# Nanobody swaps against a bacterial plasmid stabilization protein

The target is a bacterial plasmid stabilization protein: MDELTIVWTLTALKQRNQVFKYWNLRNNSNAYSKRLNLKIKEKTTLLKDFPEMGNPTEKLNLRKINLEHFSIFYKVFNYKIIIVAFWDNRQDPKTLLKFLKQN

The starting nanobody, numbered sequentially along its chain: DVQLVESGGGLVQPGGSLRLSCAASGFTSSIGTMSWFRQAPGKEREFIGAINWSSGSTYYADSEKGRFTISRDNSKNTLYLQMNSLRPEDTAVYYCAAGVRDPLGPDKRKRYWGQGTLVTVSS

In silico complex, binder last:
Amino acid sequence: MDELTIVWTLTALKQRNQVFKYWNLRNNSNAYSKRLNLKIKEKTTLLKDFPEMGNPTEKLNLRKINLEHFSIFYKVFNYKIIIVAFWDNRQDPKTLLKFLKQN
Amino acid sequence: DVQLVESGGGLVQPGGSLRLSCAASGFTSSIGTMSWFRQAPGKEREFIGAINWSSGSTYYADSEKGRFTISRDNSKNTLYLQMNSLRPEDTAVYYCAAGVRDPLGPDKRKRYWGQGTLVTVSS
Repeated sequence: MDELTIVWTLTALKQRNQVFKYWNLRNNSNAYSKRLNLKIKEKTTLLKDFPEMGNPTEKLNLRKINLEHFSIFYKVFNYKIIIVAFWDNRQDPKTLLKFLKQN
Repeated sequence: DVQLVESGGGLVQPGGSLRLSCAASGFTSSIGTMSWFRQAPGKEREFIGAINWSSGSTYYADSEKGRFTISRDNSKNTLYLQMNSLRPEDTAVYYCAAGVRDPLGPDKRKRYWGQGTLVTVSS
């Protein structure tokens, strides 16, 4: 495998898109969500070059990178970077733990 | 041939500052990302931070926020690491790394590593 591929789990996609929907509705504009999406693409592109850049977590093979007040949880498996969660750090950590166990 | 050559390491007192350089040469393809890592004796190689070469956007490991700054000079193909408020725990060999993408080549991603430069912070 010459290039790692970014793959989003259904759970992570729903989490990300819910953030976009929330801010689109609140702001009556998609400007913030577009800017956030560009930042997400930039950060996840760094993972393709240096997948070890994320901080290890207590769960084996699960790593985390920060983006503003969000955390992007990912693992590397079979030449893929699998985004397993997109999490707002201001939410209950116990809820995050439940989502990470489901993957 | 792609070469990454680190320089600027040395002995420094706690609380001191040091600036590392990494000169990149021999690239036939565009650099995607450059980064700094370090490896202390008996420990695994640790990520410090990275810079997207075209945009200049930086990302730092949480443990290094506030003391280290990554920058680049595109005209010289040189990556920098400014280290301030150095501590004995920062003693390590510091490595430069580059991720190179060649959309026309069979290997779409290659990572290159320098030989490292030693930083010693004496307590």

The structures and binding effects described here, though plausible, are computed predictions rather than measurements.

## G99F

Introduce G99F in the binder's CDR3 and what you get is no real shift in predicted binding. The glycine has no steady contact with the target, and the phenylalanine mutant cannot be modelled reliably, so contacts can't explain the tie. The starting sequence remains the best design so far.

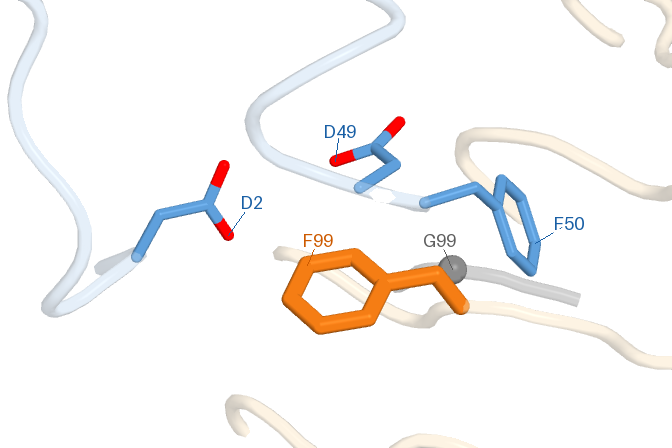
G99F with the old residue in gray, the new one in orange, and target D2, D49 and F50 in blue. In every panel, a dashed line is a polar contact in that particular model; the description keeps to bonds found in a majority of the models.

## T33A

The effect of T33A on predicted binding is favorable. This CDR1 threonine rests against target F50, while alanine touches both F50 and D49. Elsewhere, binder T58 gains a backbone hydrogen bond to target K43, binder D62 meets target N55, and binder Y59 leaves target L46 and bonds to the backbone of N66. The smaller side chain may let the binder settle more comfortably around F50. T33A is carried forward.

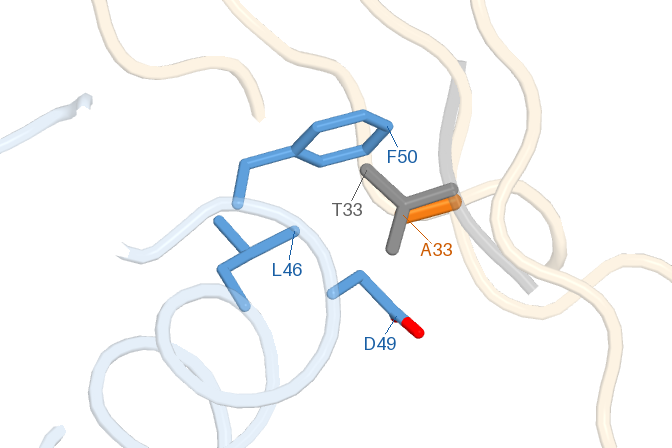
T33A beside target L46, D49 and F50.

## A33V

As a result of A33V, predicted affinity decreases. Valine still touches target F50 but trades D49 for L46, and the bond from binder T58 to target K43 disappears. Valine and threonine both branch at the beta carbon and both do worse than alanine, which suggests there is little room here. A33 stays.

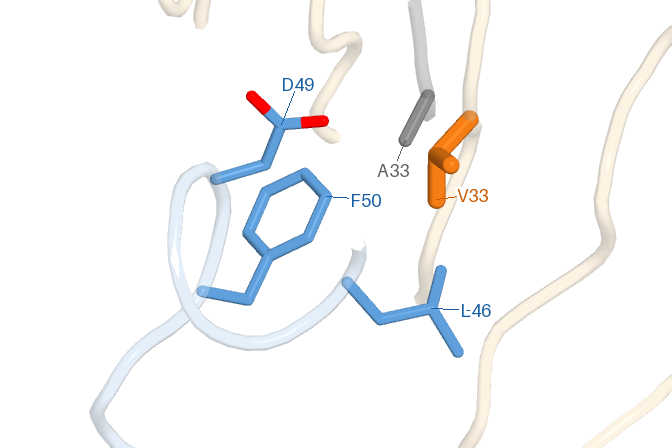
A33V with target L46, D49 and F50.

## R101W

R101W vs. the best design so far: a tie in predicted binding. This CDR3 arginine forms a salt bridge with target D49, whereas tryptophan finds no lasting partner. Other contacts shuffle: binder A50 and N52 pick up target F50 and E42, respectively, while the losses include the bond from binder T58 to target K43. Either the salt bridge contributes little or the new contacts compensate. R101 is kept.

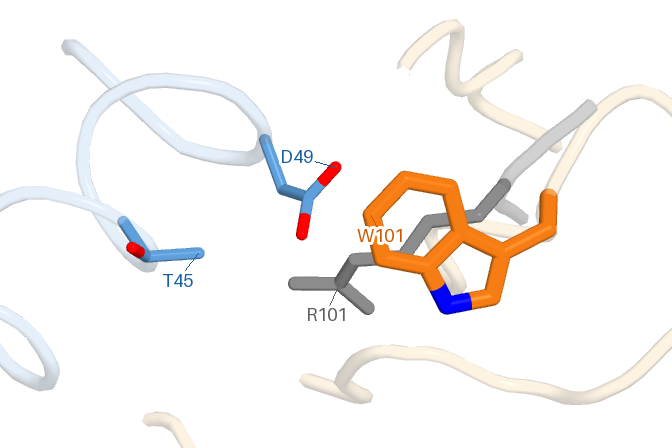
R101W alongside target T45 and D49.

## S57H

The short version for S57H: likely no change in predicted binding. Serine in CDR2 already touches target E42, and histidine adds a hydrogen bond to it, as does binder N52. Meanwhile, binder T58 loses its bond to target K43. Polar groups must give up water to pair with each other, which may be why the new bonds bring no net gain. The swap is not adopted.

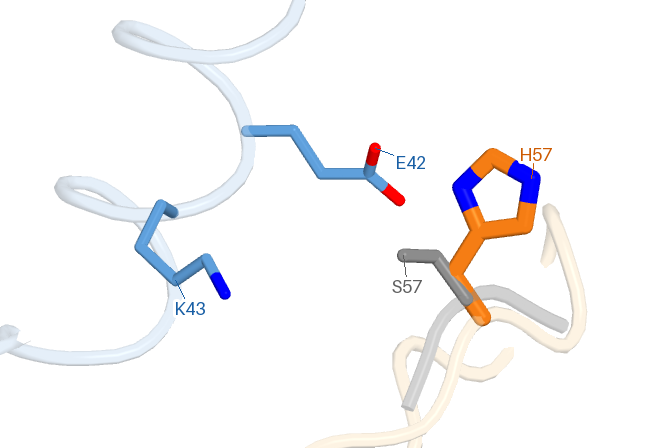
S57H next to target E42 and K43.

## D107K

Swapped into the best design so far, D107K boosts modelled binding to the target. The CDR3 aspartate only grazes target E3, but with lysine the two residues form a backbone-to-backbone hydrogen bond. The neighbors join in: binder K108 gains a salt bridge with target D2, and binder R109 pairs backbones with target M1.

Target D2 and E3 are both acidic, so replacing a negative charge plausibly lets the loop lie along the target's N-terminus. D107K is carried forward with T33A.

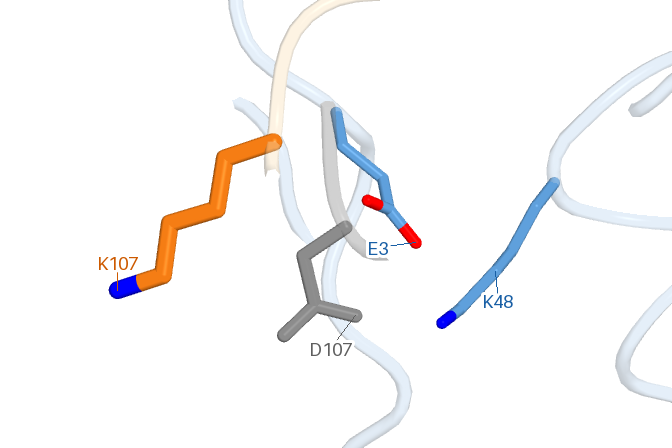
D107K with target E3 and K48.

## A50L

Introduce A50L and what you get is an improvement in predicted binding. Alanine at this CDR2 position hardly reaches target L46 and F50. Leucine packs against both and against M53, probably filling space over a hydrophobic patch.

Binder F47, N52 and D62 also gain contacts with target E52, L46 and N55, respectively. Binder A33 loses target D49, and the bond from binder T58 to target K43 goes, so neither looks essential. A50L joins the swaps already kept.

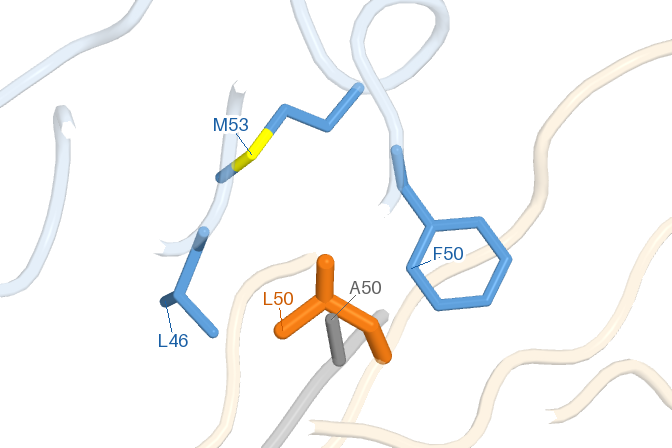
A50L with target L46, F50 and M53.

## A33V with L50 in place

The effect of A33V on computed binding is detrimental in this background too. Alanine now touches only target F50, while valine adds L46 and D49. However, binder N52 loses target L46, and binder K107 loses both its packing and its backbone bond with target E3. The branched side chain may be nudging the binder out of position even as it makes more contacts of its own. Alanine stays.

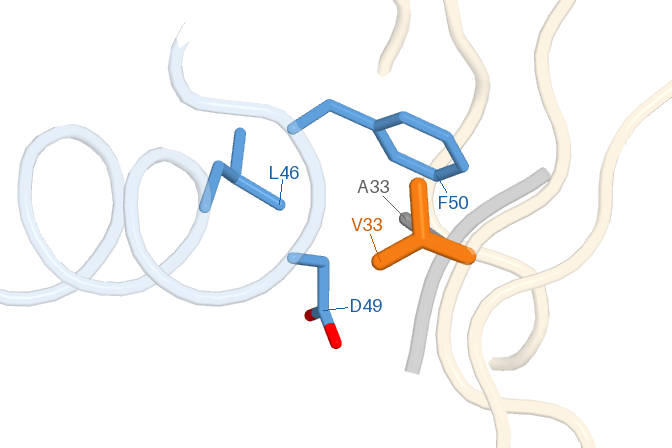
A33V in the L50 background, with target L46, D49 and F50.

## R101Y

With R101Y, predicted affinity holds. Like tryptophan, tyrosine gives up the salt bridge to target D49 and makes no consistent contact in return. Binder R109 now packs against D49, and binder K108 against target M1. Both aromatic mutants tie, so the R101 salt bridge looks dispensable, but a ring offers no evident benefit. The best design so far is unchanged.

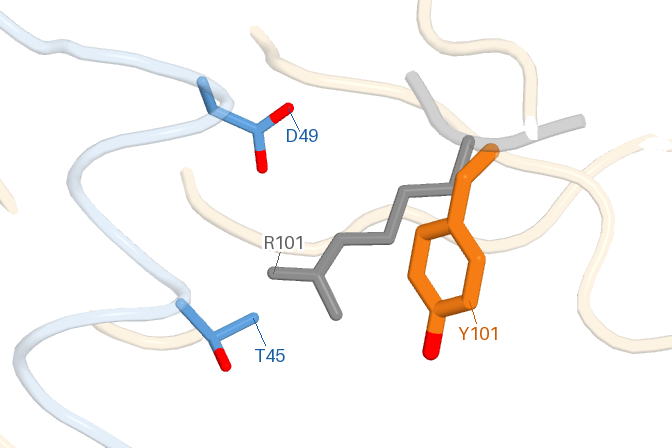
R101Y alongside target T45 and D49.

## L50Y

L50Y vs. the best design so far: a large predicted advantage to the existing design. Tyrosine keeps target L46 and M53 and adds a hydrogen bond to K43, but it loses target F50. Binder F47, N52 and S55 also lose contacts with target E52, L46 and E42, respectively. The long, rigid ring with its polar tip probably fits this patch much less well than leucine does. L50 is retained.

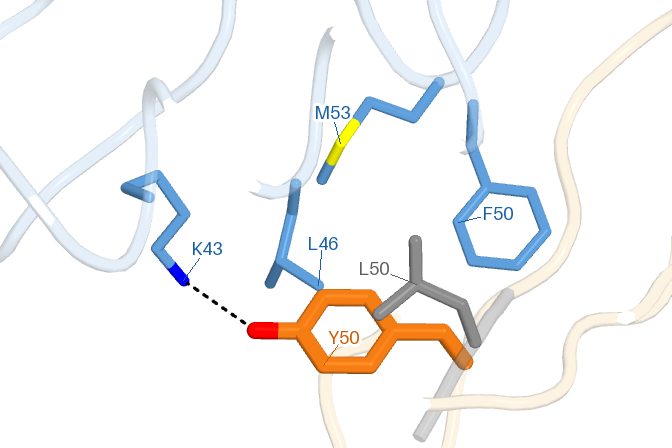
L50Y among target K43, L46, F50 and M53.

## S35N

The short version for S35N: much worse binding is expected. The small CDR1 serine sits against target F50. The asparagine mutant yields no trustworthy arrangement, so there are no new contacts to inspect. One reasonable guess is that a larger, polar amide is hard to accommodate beside the ring. The swap is dropped.

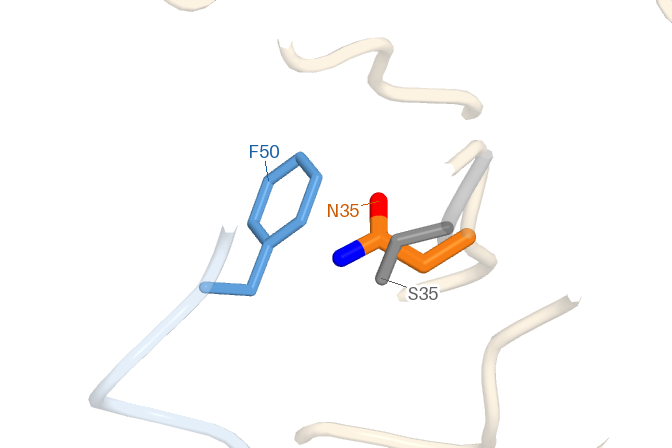
S35N beside target F50.

## S35W

Swapped into the best design so far, S35W severely impairs predicted binding. Again, the model cannot say with confidence what replaces serine's contact with target F50. Since a polar amide and a big aromatic both fare badly, size is a likelier common problem than polarity. S35 stays.

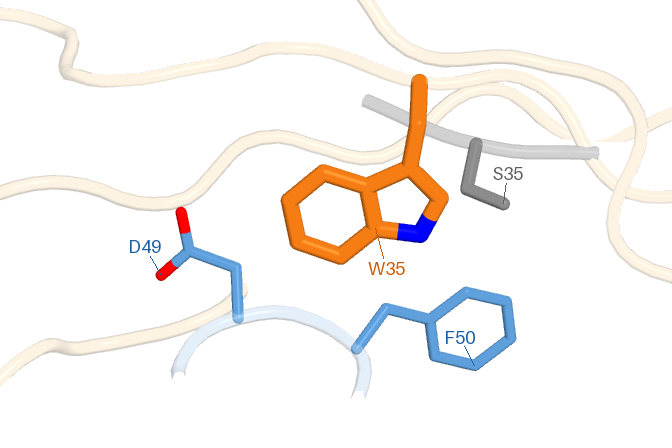
S35W with target D49 and F50.

## K107G

Introduce K107G and what you get is essentially no shift in modelled binding. Glycine loses lysine's packing against target E3 but preserves the backbone hydrogen bond. The salt bridge from binder R101 to target D49 also goes, at no apparent cost.

This suggests that D107K helps mainly by removing the aspartate, since the lysine side chain can be spared. With nothing gained by glycine, K107 remains.

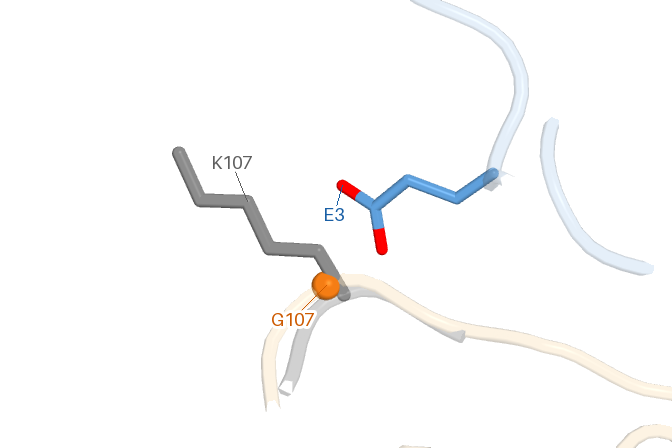
K107G next to target E3.

## G99K

The effect of G99K on predicted binding is unfavorable. Glycine only brushes target D49 and F50 in this background. Lysine packs against both but forms no salt bridge with D49. Binder S55 loses its hydrogen bond to target E42, and binder K107 lets go of target E3. An unpaired charge beside the F50 ring may be the cost. G99 is kept.

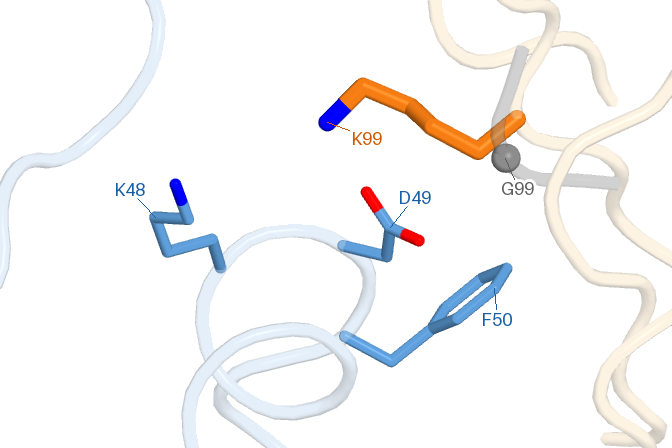
G99K with target K48, D49 and F50.

## Y59W

As a result of Y59W, computed affinity decreases. Either ring at this CDR2 position lies against target K43, M53, I65 and N66, but the hydrogen bonds differ. Tyrosine bonds to the backbone of target N66, whereas tryptophan bonds to that of M53, and binder D62 loses its own bond to N66. The tyrosine hydroxyl seems better placed to support this polar network, and Y59 stays.

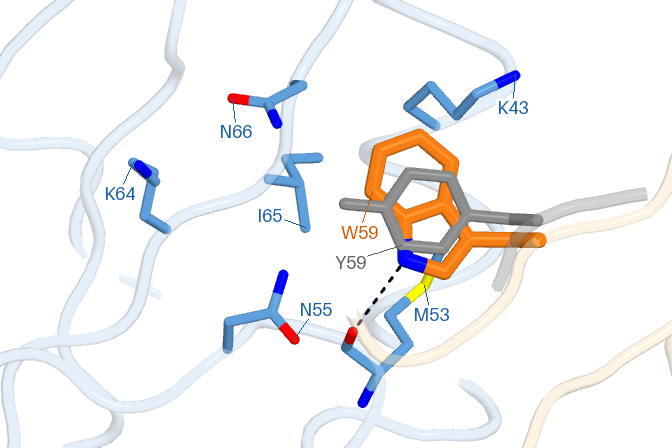
Y59W among target K43, M53, N55, K64, I65 and N66.

## G99A

The short version for G99A: likely no change in modelled binding. Alanine turns glycine's glancing contact with target D49 and F50 into packing, and binder K108 gains target E3. Binder S55 and K107 lose the same contacts as in G99K, so those losses alone don't explain the lysine result. Its charge remains a plausible culprit, especially as bulky phenylalanine also ties, albeit in the starting background and with an uncertain structure. The swap is not carried forward.

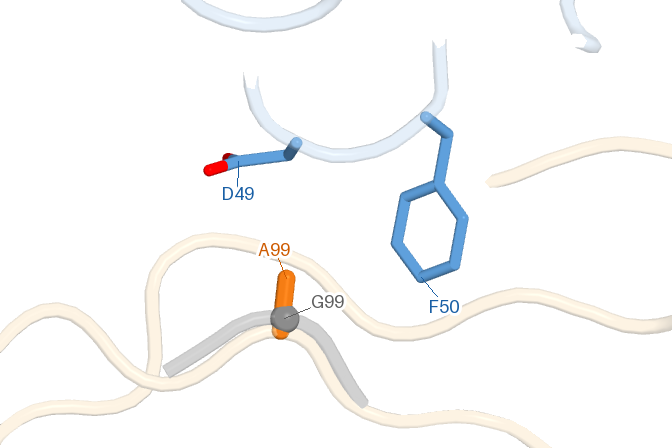
G99A beside target D49 and F50.

## T33A+A50L+D107K

The best design overall is T33A+A50L+D107K: DVQLVESGGGLVQPGGSLRLSCAASGFTSSIGAMSWFRQAPGKEREFIGLINWSSGSTYYADSEKGRFTISRDNSKNTLYLQMNSLRPEDTAVYYCAAGVRDPLGPKKRKRYWGQGTLVTVSS

It is predicted to bind far better than the starting nanobody, with moderate confidence in the modelled interface.

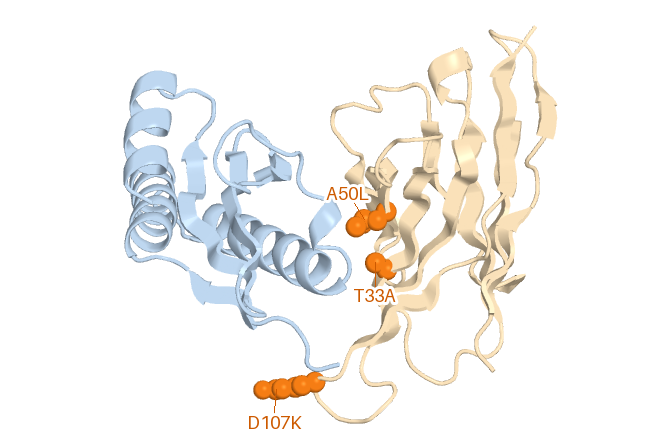
The final complex, with the target in pale blue, the binder in pale orange, and the side chains of T33A+A50L+D107K as orange spheres.

## What this target wants from a binder

The predictions favor a close fit around target F50 and its hydrophobic neighbors L46 and M53. Leucine at binder position 50 reaches all three, doing better than alanine and far better than tyrosine. Binder F37 and F47 add aromatic packing, while positions 33 and 35 do best small, as alanine and serine. Avoid beta branching at 33, extra bulk at 35 and lysine at 99, where glycine or alanine serves.

Beside that patch, the models prefer tyrosine over tryptophan at binder position 59, where it bonds to target N66 along with binder D62. At the target's acidic N-terminus, they favor a CDR3 without aspartate at 107, where lysine and glycine both allow backbone pairing. Binder K108, R109 and R111 supply salt bridges to target D2, E3, D49 and E52, although no swap tests those positions directly.

The predictions are largely indifferent to aromatics at binder position 101 and to an added hydrogen bond from position 57. What they favor is side chains sized to fit around target F50, together with a CDR3 loop whose charge suits the acidic residues it faces.